The target is a DUF1330 domain-containing protein.

Target sequence: MSKAYWVSCYREISDPKKYASYIQLAIPAIAAGGGVFLARDVAAYAYEDGQQDRTIIIEFPDLESARATHDGEAYAAALEALGDGAVRDIRLVGGVSQA

Starting nanobody, numbered sequentially along the chain: QVQLVESGGGLVQAGDSLRLSCAASGRTDFIMITAWFRQAPGKEREFVAAILSNNGRTYYADSVRGRFTISKDNAKNTVNLRMNSLKSEDTAIYYCAATWNDYEVTVPEADVYPYWGQGTQVTVSS

Co-folded model of the target and the binder:
């Protein structure tokens, strides 16, 4: 099975306190689902429609585990804490298969 | 989940230097921001300095800029605050705080830090 990637591109963080509460719940949920953070910073460069904003890349063992994490109860609690405090473009994608 | 223990406080004279250390244990791999706050008698807790784990960037309150230096020793998993040219108004309990939160805008906001040490007293006599 190929690794999979959860990519979050932030558009706006309008409520920093809700975001902080989200992080406290989201990190354990992601770790329990097998997620490992590969990138967690403001983008160093942005091109075309890209924005120089917070960009997160999380590696999961497979696409099923990434989706189960996102759709699970633990992450749902993190989303409730976040509320309308941020706008994100989140994508789950399978990695390229290796020989 | 994260435990923080401060050390290095004490009684010194104005103009002296002092070094505080904050040792972290537990789930330290997720810590993104480590900060020092201080609270003088009768005052609210105020931000002093912070360091980010991912890029080493540092932040300072205006009242300590140029006199205090925050640094991280990754081998010892400690964050240090070197305080030079101490003044009587630096007298306070100094607290180490840490968060998994990665949003730099909130660095000076005490209420976004869930993990706190018990504090170490710094007293600067004239």
């Amino acid at each position: 099975m190929s690794k999979a990637y959860w990519v979050s591109c932030y558009r706006e963080i309008s409520d920093p306190k809700k975001y902080a509460s989200y992080i406290q719940l989201a990190i354990p949920a992601i770790a329990a689902g097998g997620g490992v953070f590969l990138a967690r910073d403001v983008a160093a460069y942005a091109y075309e429609d890209g924005q120089q904003d917070r960009t997160i890349i999380i590696e999961f063992p497979d696409l099923e585990s990434a989706r189960a994490t996102h759709d699970g109860e633990a992450y749902a609690a993190a989303l409730e804490a976040l509320g309308d405090g941020a706008v994100r473009d989140i994508r789950l994608v399978g990695g390229v298969s290796q020989a | 989940q994260v435990q923080l223990v401060e050390s290095g406080g004490g009684l010194v004279q104005a103009g002296d230097s002092l070094r505080l250390s904050c040792a972290a244990s537990g789930r330290t791999d997720f810590i993104m921001i480590t900060a020092w706050f201080r609270q003088a008698p009768g005052k609210e807790r105020e931000f002093v300095a912070a360091i980010l784990s991912n890029n080493g960037r540092t932040y300072y309150a205006d009242s300590v800029r140029g006199r205090f230096t925050i640094s991280k020793d990754n081998a010892k998993n400690t964050v240090n605050l070197r305080m030079n040219s101490l003044k009587s108004e630096d007298t306070a309990i100094y607290y180490c705080a840490a968060t998994w939160n990665d949003y730099e805008v909130t660095v000076p906001e005490a209420d976004v830090y869930p993990y706190w040490g018990q504090g170490t007293q710094v007293t600067v006599s004239s």

All structures and binding effects here are computed predictions that experiments would have to confirm.

Step 1 puts serine in place of Thr99, in CDR3 of the starting design, the first baseline. The variant is predicted to bind the target about as strongly as before. Either side chain only grazes the target's Gln24, so threonine's extra methyl group seems to matter little. The edit is not kept.

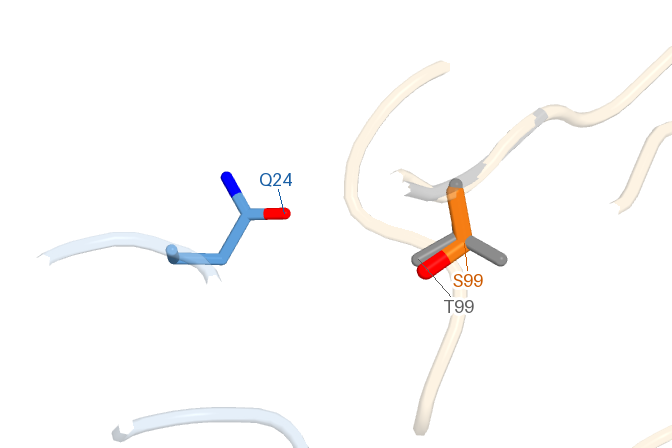
Serine in place of Thr99 near the target's Gln24, with the old side chain gray, the new one orange and target residues blue. The close-ups each come from a single predicted structure, whose polar contacts are dashed; only those that persist from model to model count as bonds in the text.

Step 2 puts threonine in place of CDR3's Asp102. The edit pushes predicted binding sharply downward. The aspartate forms salt bridges with the target's Arg40 and Arg54, hydrogen-bonds to its Tyr19, and bonds to Arg54 through the backbone too. Neutral threonine cannot pair with those positive charges, a likely reason the variant finds no reliable binding position. Asp102 stays.

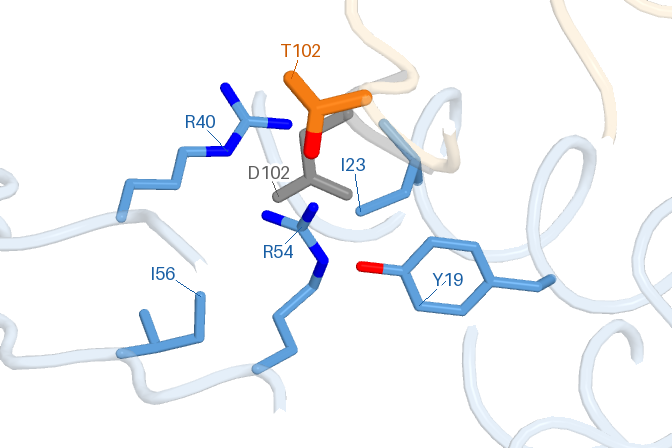
Threonine in place of Asp102, laid onto the baseline's pose, near the target's Tyr19, Arg40 and Arg54.

Step 3 puts isoleucine in place of CDR3's Tyr103. The variant performs on par with the baseline in the prediction. Tyrosine rests against the target's Ile13, Pro16 and Tyr19; isoleucine trades Pro16 for Arg54, while the binder's Val105 takes over at Pro16. Elsewhere, the binder's Met32 leaves the target's Arg40, and its Glu104 moves away from the like-charged target Asp41. These shifts apparently balance, and the baseline stands.

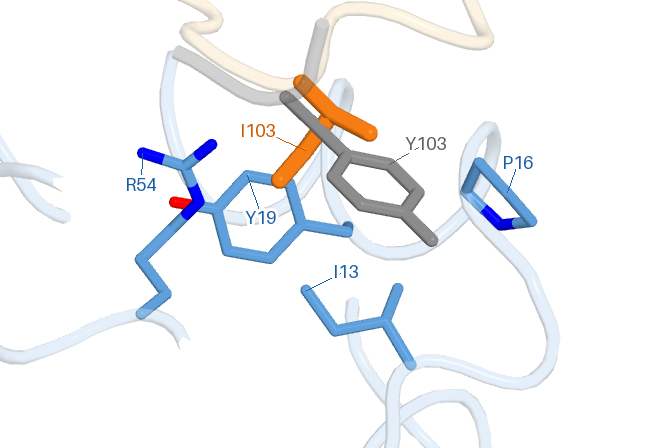
Isoleucine in place of Tyr103, with the target's Ile13, Pro16, Tyr19 and Arg54.

Step 4 puts alanine in place of Glu104 and arginine in place of Pro114, both in CDR3. This variant is a much weaker predicted binder than the baseline, and its placement is uncertain. Alanine removes a negative charge near the target's Asp41, while arginine replaces a rigid ring lying against the target's Gln24. The loop may need that proline, but the effects cannot be separated. Both edits are dropped.

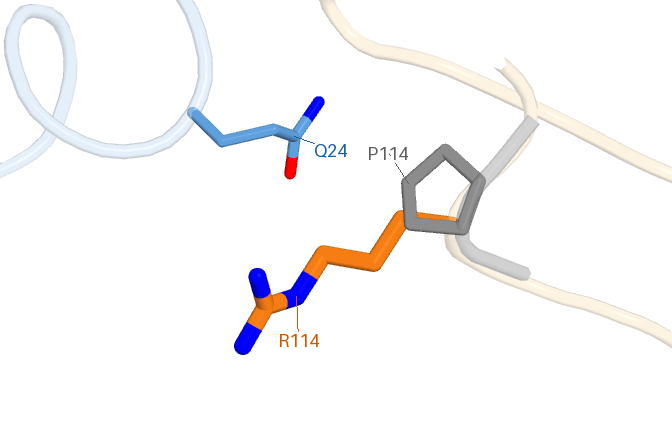
Arginine in place of Pro114, near the target's Gln24.

Step 5 puts tryptophan in place of Asp102. The resulting variant is expected to be by far the weaker binder, and it has no dependable fit on the target. A bulky, uncharged ring probably suits neither the space nor the charge around the target's Arg40 and Arg54. The aspartate remains.

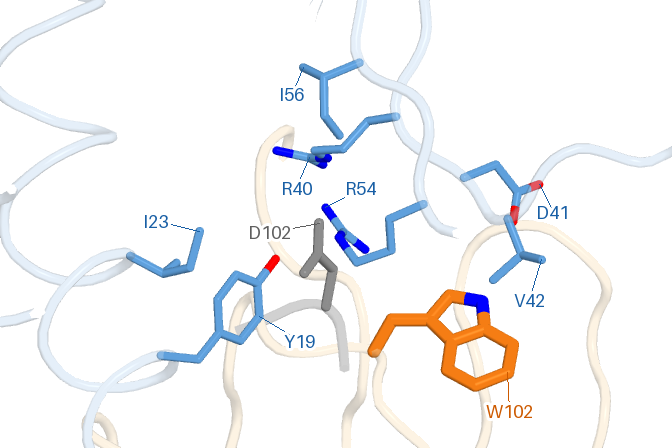
Tryptophan in place of Asp102, with the target's Tyr19, Arg40, Asp41 and Arg54.

Step 6 puts leucine in place of CDR3's Val112. This edit moves predicted binding upward. Valine touches Ala20 on a target helix, whereas the longer leucine lies against Lys17 of that helix. The binder's Asp111 loses its salt bridge to that lysine, so nonpolar contact, presumably with the lysine's hydrocarbon stem, seems worth more than the charge pair. The Leu112 design becomes the baseline.

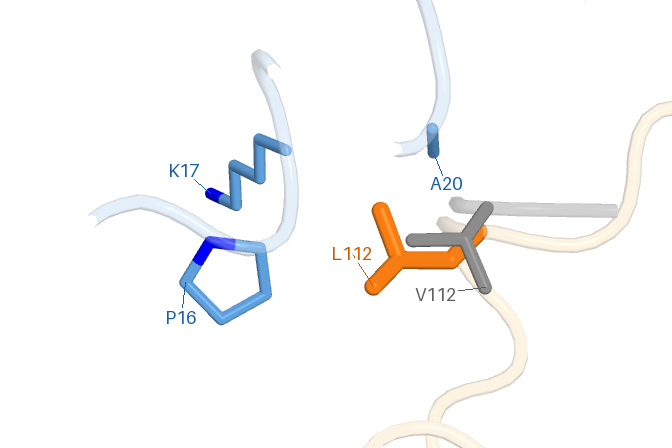
Leucine in place of Val112, beside the target's Pro16, Lys17 and Ala20.

Step 7 puts tryptophan in place of Tyr103. Against the target, the variant is predicted to match the baseline. The larger ring meets the same target residues, Ile13, Pro16 and Tyr19, and the binder's Leu112 now also reaches Pro16. This patch appears to accept various large hydrophobic side chains without rewarding extra bulk. Tyr103 stays.

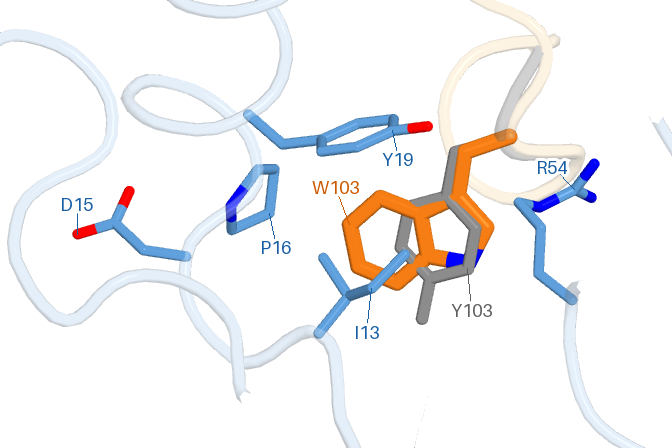
Tryptophan in place of Tyr103, against the target's Ile13, Pro16 and Tyr19.

Step 8 puts threonine in place of CDR3's Tyr115. This version is a weaker predicted binder than the baseline. Tyrosine hydrogen-bonds to the target's Gln24, while threonine makes no lasting contact. It too has a hydroxyl, but probably on too short a side chain to span the gap. The edit is discarded.

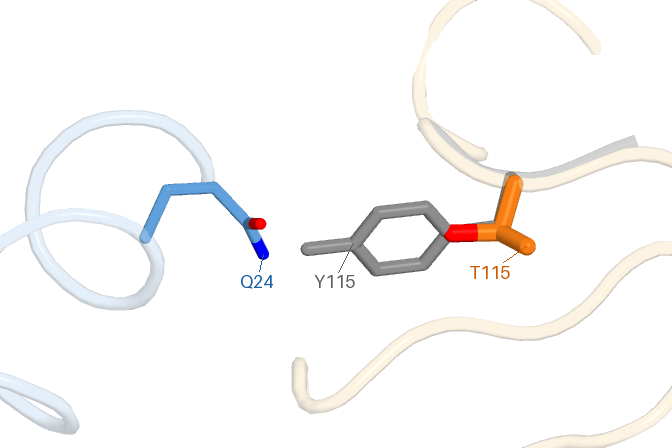
Threonine in place of Tyr115, with the target's Gln24.

Step 9 puts tryptophan in place of Phe30, in CDR1, and aspartate in place of Glu109, in CDR3. The variant comes out neither stronger nor weaker in predicted binding. Tryptophan keeps phenylalanine's contacts with the target's helical Ile27 and Ala31 and adds Pro28, while neither acid at binder position 109 engages the target consistently. The wider nonpolar coverage brings no evident net gain, and neither edit is kept.

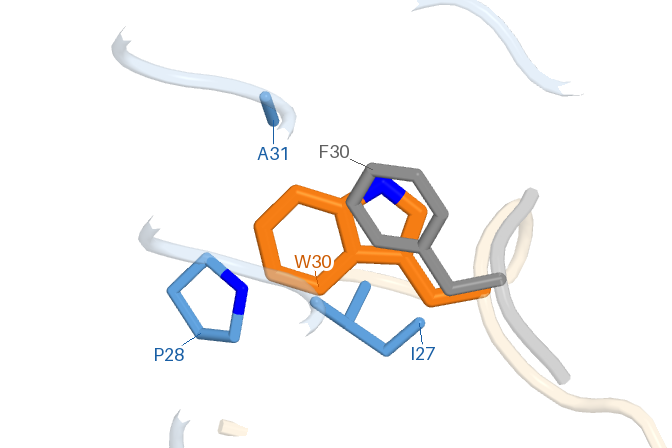
Tryptophan in place of Phe30, against the target's Ile27, Pro28 and Ala31.

Step 10 puts methionine in place of Phe30 and lysine in place of CDR3's Thr106. Together they drive predicted binding steeply downward. Methionine keeps the target's Ile27 but exchanges Ala31 for Phe37. Lysine presses more closely than threonine on the target's Pro16, and the binder's Leu112 loses the target's Lys17. Losing the aromatic ring or bringing a positive charge near Lys17 could each be costly. Both edits are dropped.

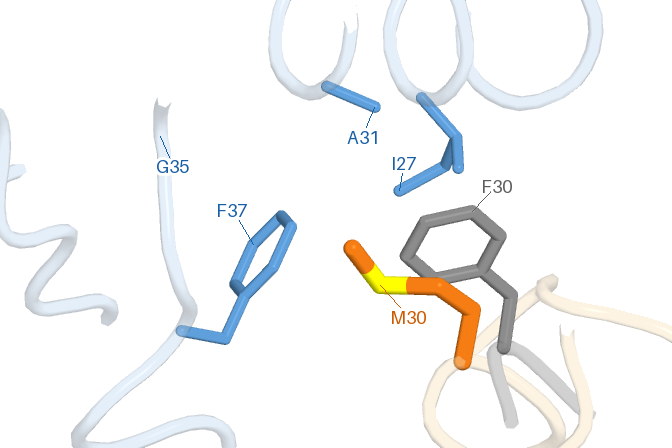
Methionine in place of Phe30, with the target's Ile27, Ala31 and Phe37.

Step 11 puts glutamine in place of Leu112. The variant performs worse than the baseline in the prediction. Leucine sits firmly against the target's Lys17, whereas glutamine merely brushes Pro16, Lys17 and Ala20. The side chains are similar in size, which suggests that leucine's nonpolar character is what counts. Leu112 stays.

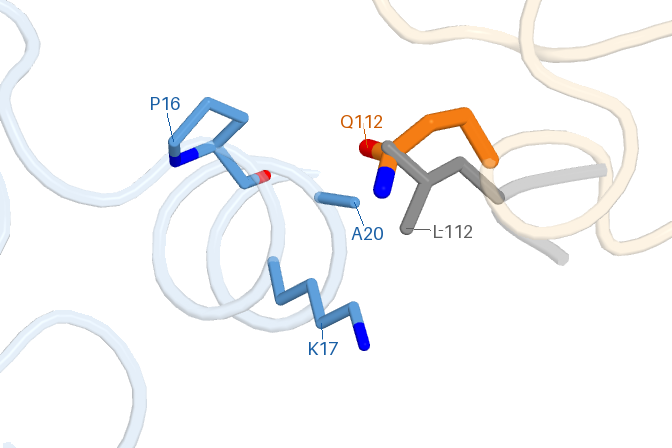
Glutamine in place of Leu112, near the target's Pro16, Lys17 and Ala20.

Step 12 puts leucine in place of Phe30 and alanine in place of Thr99. This variant is expected to bind far more weakly than the baseline, and it settles into no clear position. The edits remove a ring from the target's Ile27 and Ala31 and a hydroxyl from near its Gln24. The ring is a plausible cause, given its closer contact, but neither edit is isolated. The baseline is unchanged.

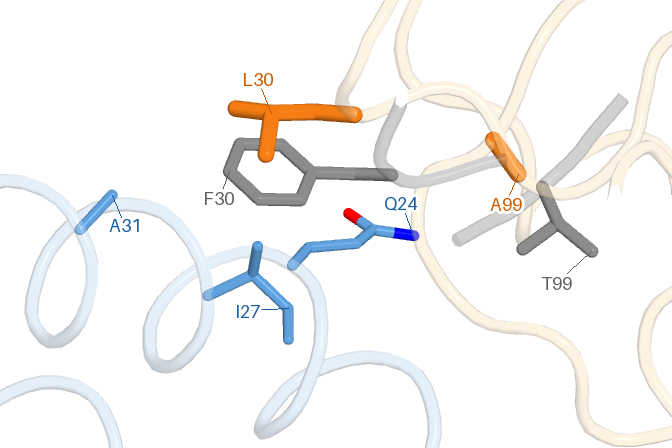
Leucine in place of Phe30 and alanine in place of Thr99, with the target's Gln24, Ile27 and Ala31.

Step 13 puts tyrosine in place of CDR3's Trp100. Of variant and baseline, the variant is the stronger predicted binder. Tyrosine keeps the contacts with the target's Gln24, Ile27 and Pro28 and the backbone hydrogen bond to Arg40, and adds a backbone bond to Gln24. The binder's Thr99 now hydrogen-bonds to Gln24 too, and its Phe30 reaches Pro28. The smaller ring may let the loops settle closer to this helix, outweighing lost contacts from binder Asn54 to target Asp41 and from binder Asn101 to target Tyr19. Tyr100 joins Leu112 in the new baseline.

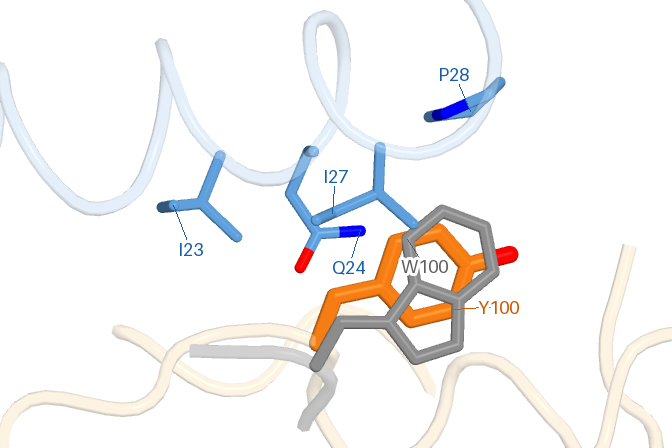
Tyrosine in place of Trp100, with the target's Ile23, Gln24, Ile27 and Pro28.

Step 14 puts isoleucine in place of Thr106. The edit pushes predicted binding downward. Though larger and more hydrophobic, isoleucine only skims the target's Pro16, which threonine contacts well. The binder's Asn101 also shifts from the target's Ala20 to Tyr19, suggesting a slightly reseated loop. Thr106 stays.

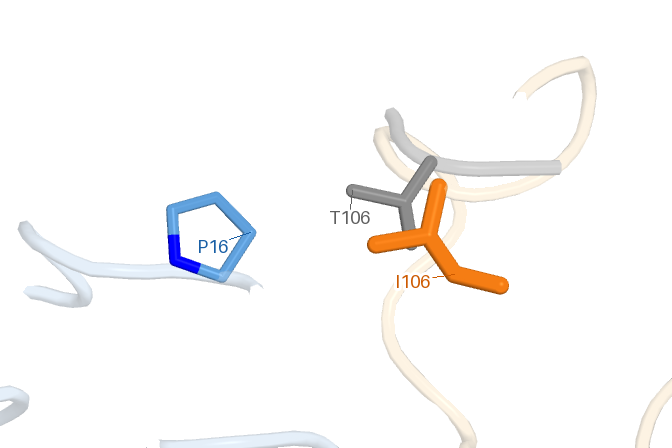
Isoleucine in place of Thr106, beside the target's Pro16.

Step 15 puts arginine in place of Tyr100. Against the target, the variant is predicted to perform far worse than the baseline. Arginine retains the target's Ile27 and the backbone bond to Arg40 but loses Gln24 and Pro28, and the binder's Phe30 also leaves Pro28. A flexible, positive side chain probably covers this largely nonpolar surface poorly and may be repelled by Arg40. The edit is dropped.

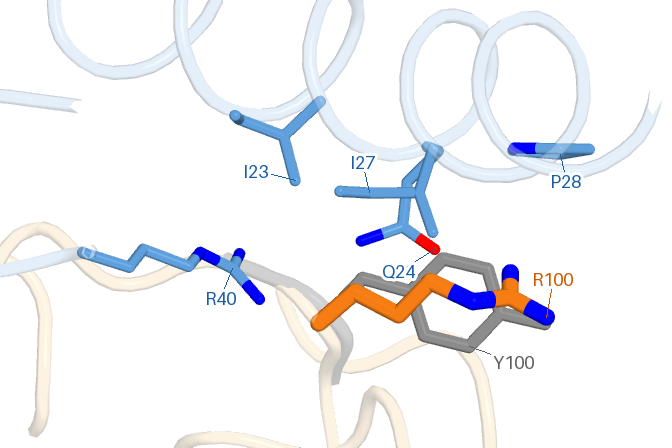
Arginine in place of Tyr100, with the target's Gln24, Ile27, Pro28 and Arg40.

Step 16 puts leucine in place of Tyr100. This variant is a weaker binder than the baseline in the prediction. The target's Gln24 and Pro28 are lost just as with arginine, although the penalty is smaller, perhaps because leucine is uncharged. Hydrophobicity alone seems unable to replace a broad, flat ring. Tyr100 remains.

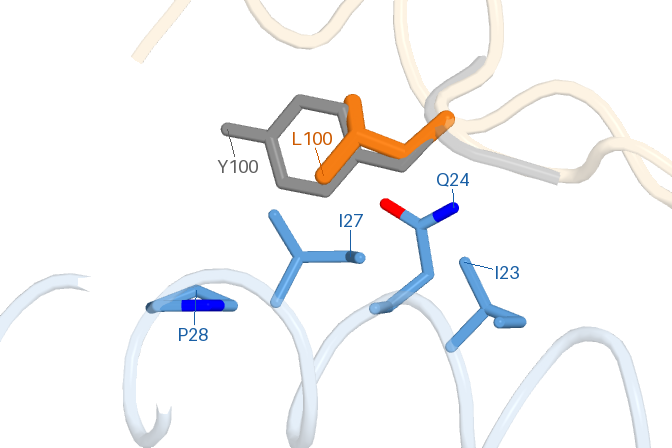
Leucine in place of Tyr100, with the target's Gln24, Ile27 and Pro28.

Step 17 puts glycine in place of Asp102. The variant is predicted to be the weaker binder. Of aspartate's interactions, only the backbone bond to the target's Arg54 survives. The binder's Phe30 and Tyr100 leave the target's Pro28, and its Asn101 moves from Ala20 to Tyr19. New hydrogen bonds, from the Phe30 backbone to target Arg40 and from binder Asn54 to target Asp41, apparently cannot compensate. Glycine may cost less than threonine or tryptophan because it forces nothing unsuitable into the site. Asp102 stays.

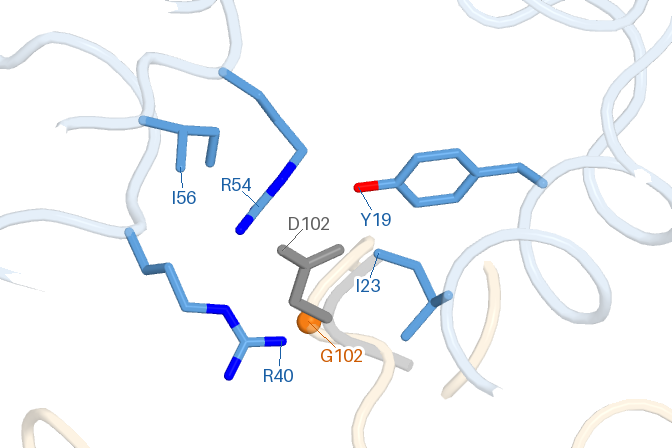
Glycine in place of Asp102, with the target's Tyr19, Arg40 and Arg54.

Step 18 puts glutamate in place of CDR1's Met32 and phenylalanine in place of Tyr100. The pair lifts predicted binding. Phenylalanine preserves tyrosine's backbone bonds and its contacts with the target's Gln24, Ile27 and Pro28, so the hydroxyl looks dispensable. Glutamate only grazes the target's Arg40, which methionine rested against, though its negative charge might attract the arginine from a distance. The contacts do not explain the gain, and neither edit can be credited alone. Both enter the baseline.

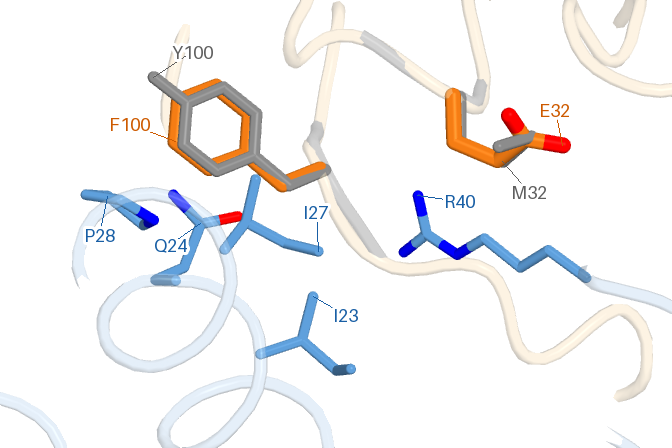
Glutamate in place of Met32 and phenylalanine in place of Tyr100, with the target's Gln24, Ile27, Pro28 and Arg40.

Step 19 puts valine in place of CDR3's Asn101. The variant falls far short of the baseline in predicted binding. Valine extends asparagine's contact with the target's Ala20 to Tyr19 and Ile23, but the binder's Asp102 no longer lies against Tyr19 and its Thr106 leaves Pro16. The branched side chain may distort the loop at its neighbors' expense. Asn101 stays.

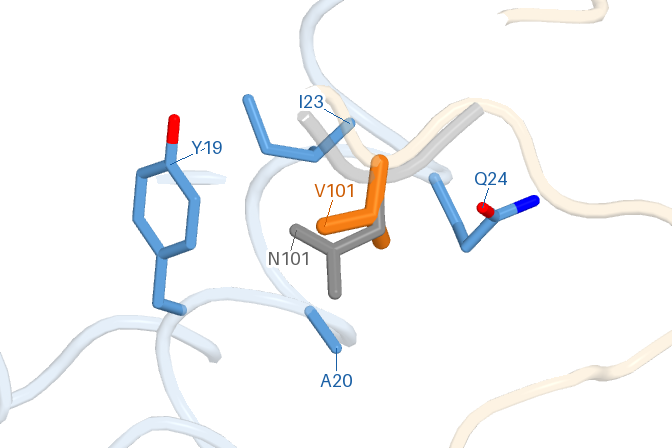
Valine in place of Asn101, with the target's Tyr19, Ala20 and Ile23.

The best design is therefore the one from step 18, carrying Glu32, Phe100 and Leu112. It is predicted to bind far better than the starting nanobody, with a confidently modelled interface.

Final sequence: QVQLVESGGGLVQAGDSLRLSCAASGRTDFIEITAWFRQAPGKEREFVAAILSNNGRTYYADSVRGRFTISKDNAKNTVNLRMNSLKSEDTAIYYCAATFNDYEVTVPEADLYPYWGQGTQVTVSS

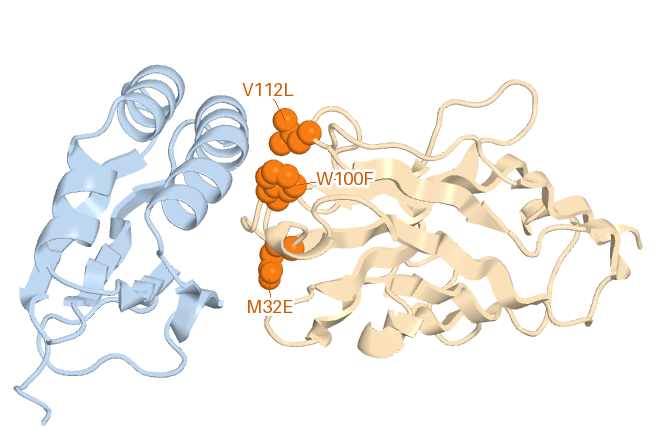
The final complex, with the target pale blue, the binder pale orange and the side chains that differ from the start as orange spheres.

The predictions favor a binder whose CDR3 spans the target's helical surface and neighboring strands. On the strand side, they favor aspartate at binder position 102, paired with the target's Arg40 and Arg54 and hydrogen-bonded to Tyr19. In the final model, CDR2 adds support: the binder's Asn54 bonds to the backbone of target Arg40, while its Asn55 and Arg57 engage target Asp41.

Against the target's Gln24, Ile27 and Pro28, the predictions favor a single aromatic ring at binder position 100, either tyrosine or, alongside Glu32, phenylalanine. An aromatic residue at binder position 30 also appears preferred over the target's Ile27 and Ala31, though that evidence comes from paired edits. Binder position 112 does best with leucine against the target's Lys17, while position 103 accepts tyrosine, isoleucine or tryptophan against the target's Ile13 and Tyr19.

The predictions argue against removing the binder's charge at 102, placing arginine or leucine at 100, making 112 polar, or shortening Tyr115. They also favor keeping the small polar Asn101 and Thr106, where branched hydrophobic replacements weaken modelled binding even when they touch more of the target.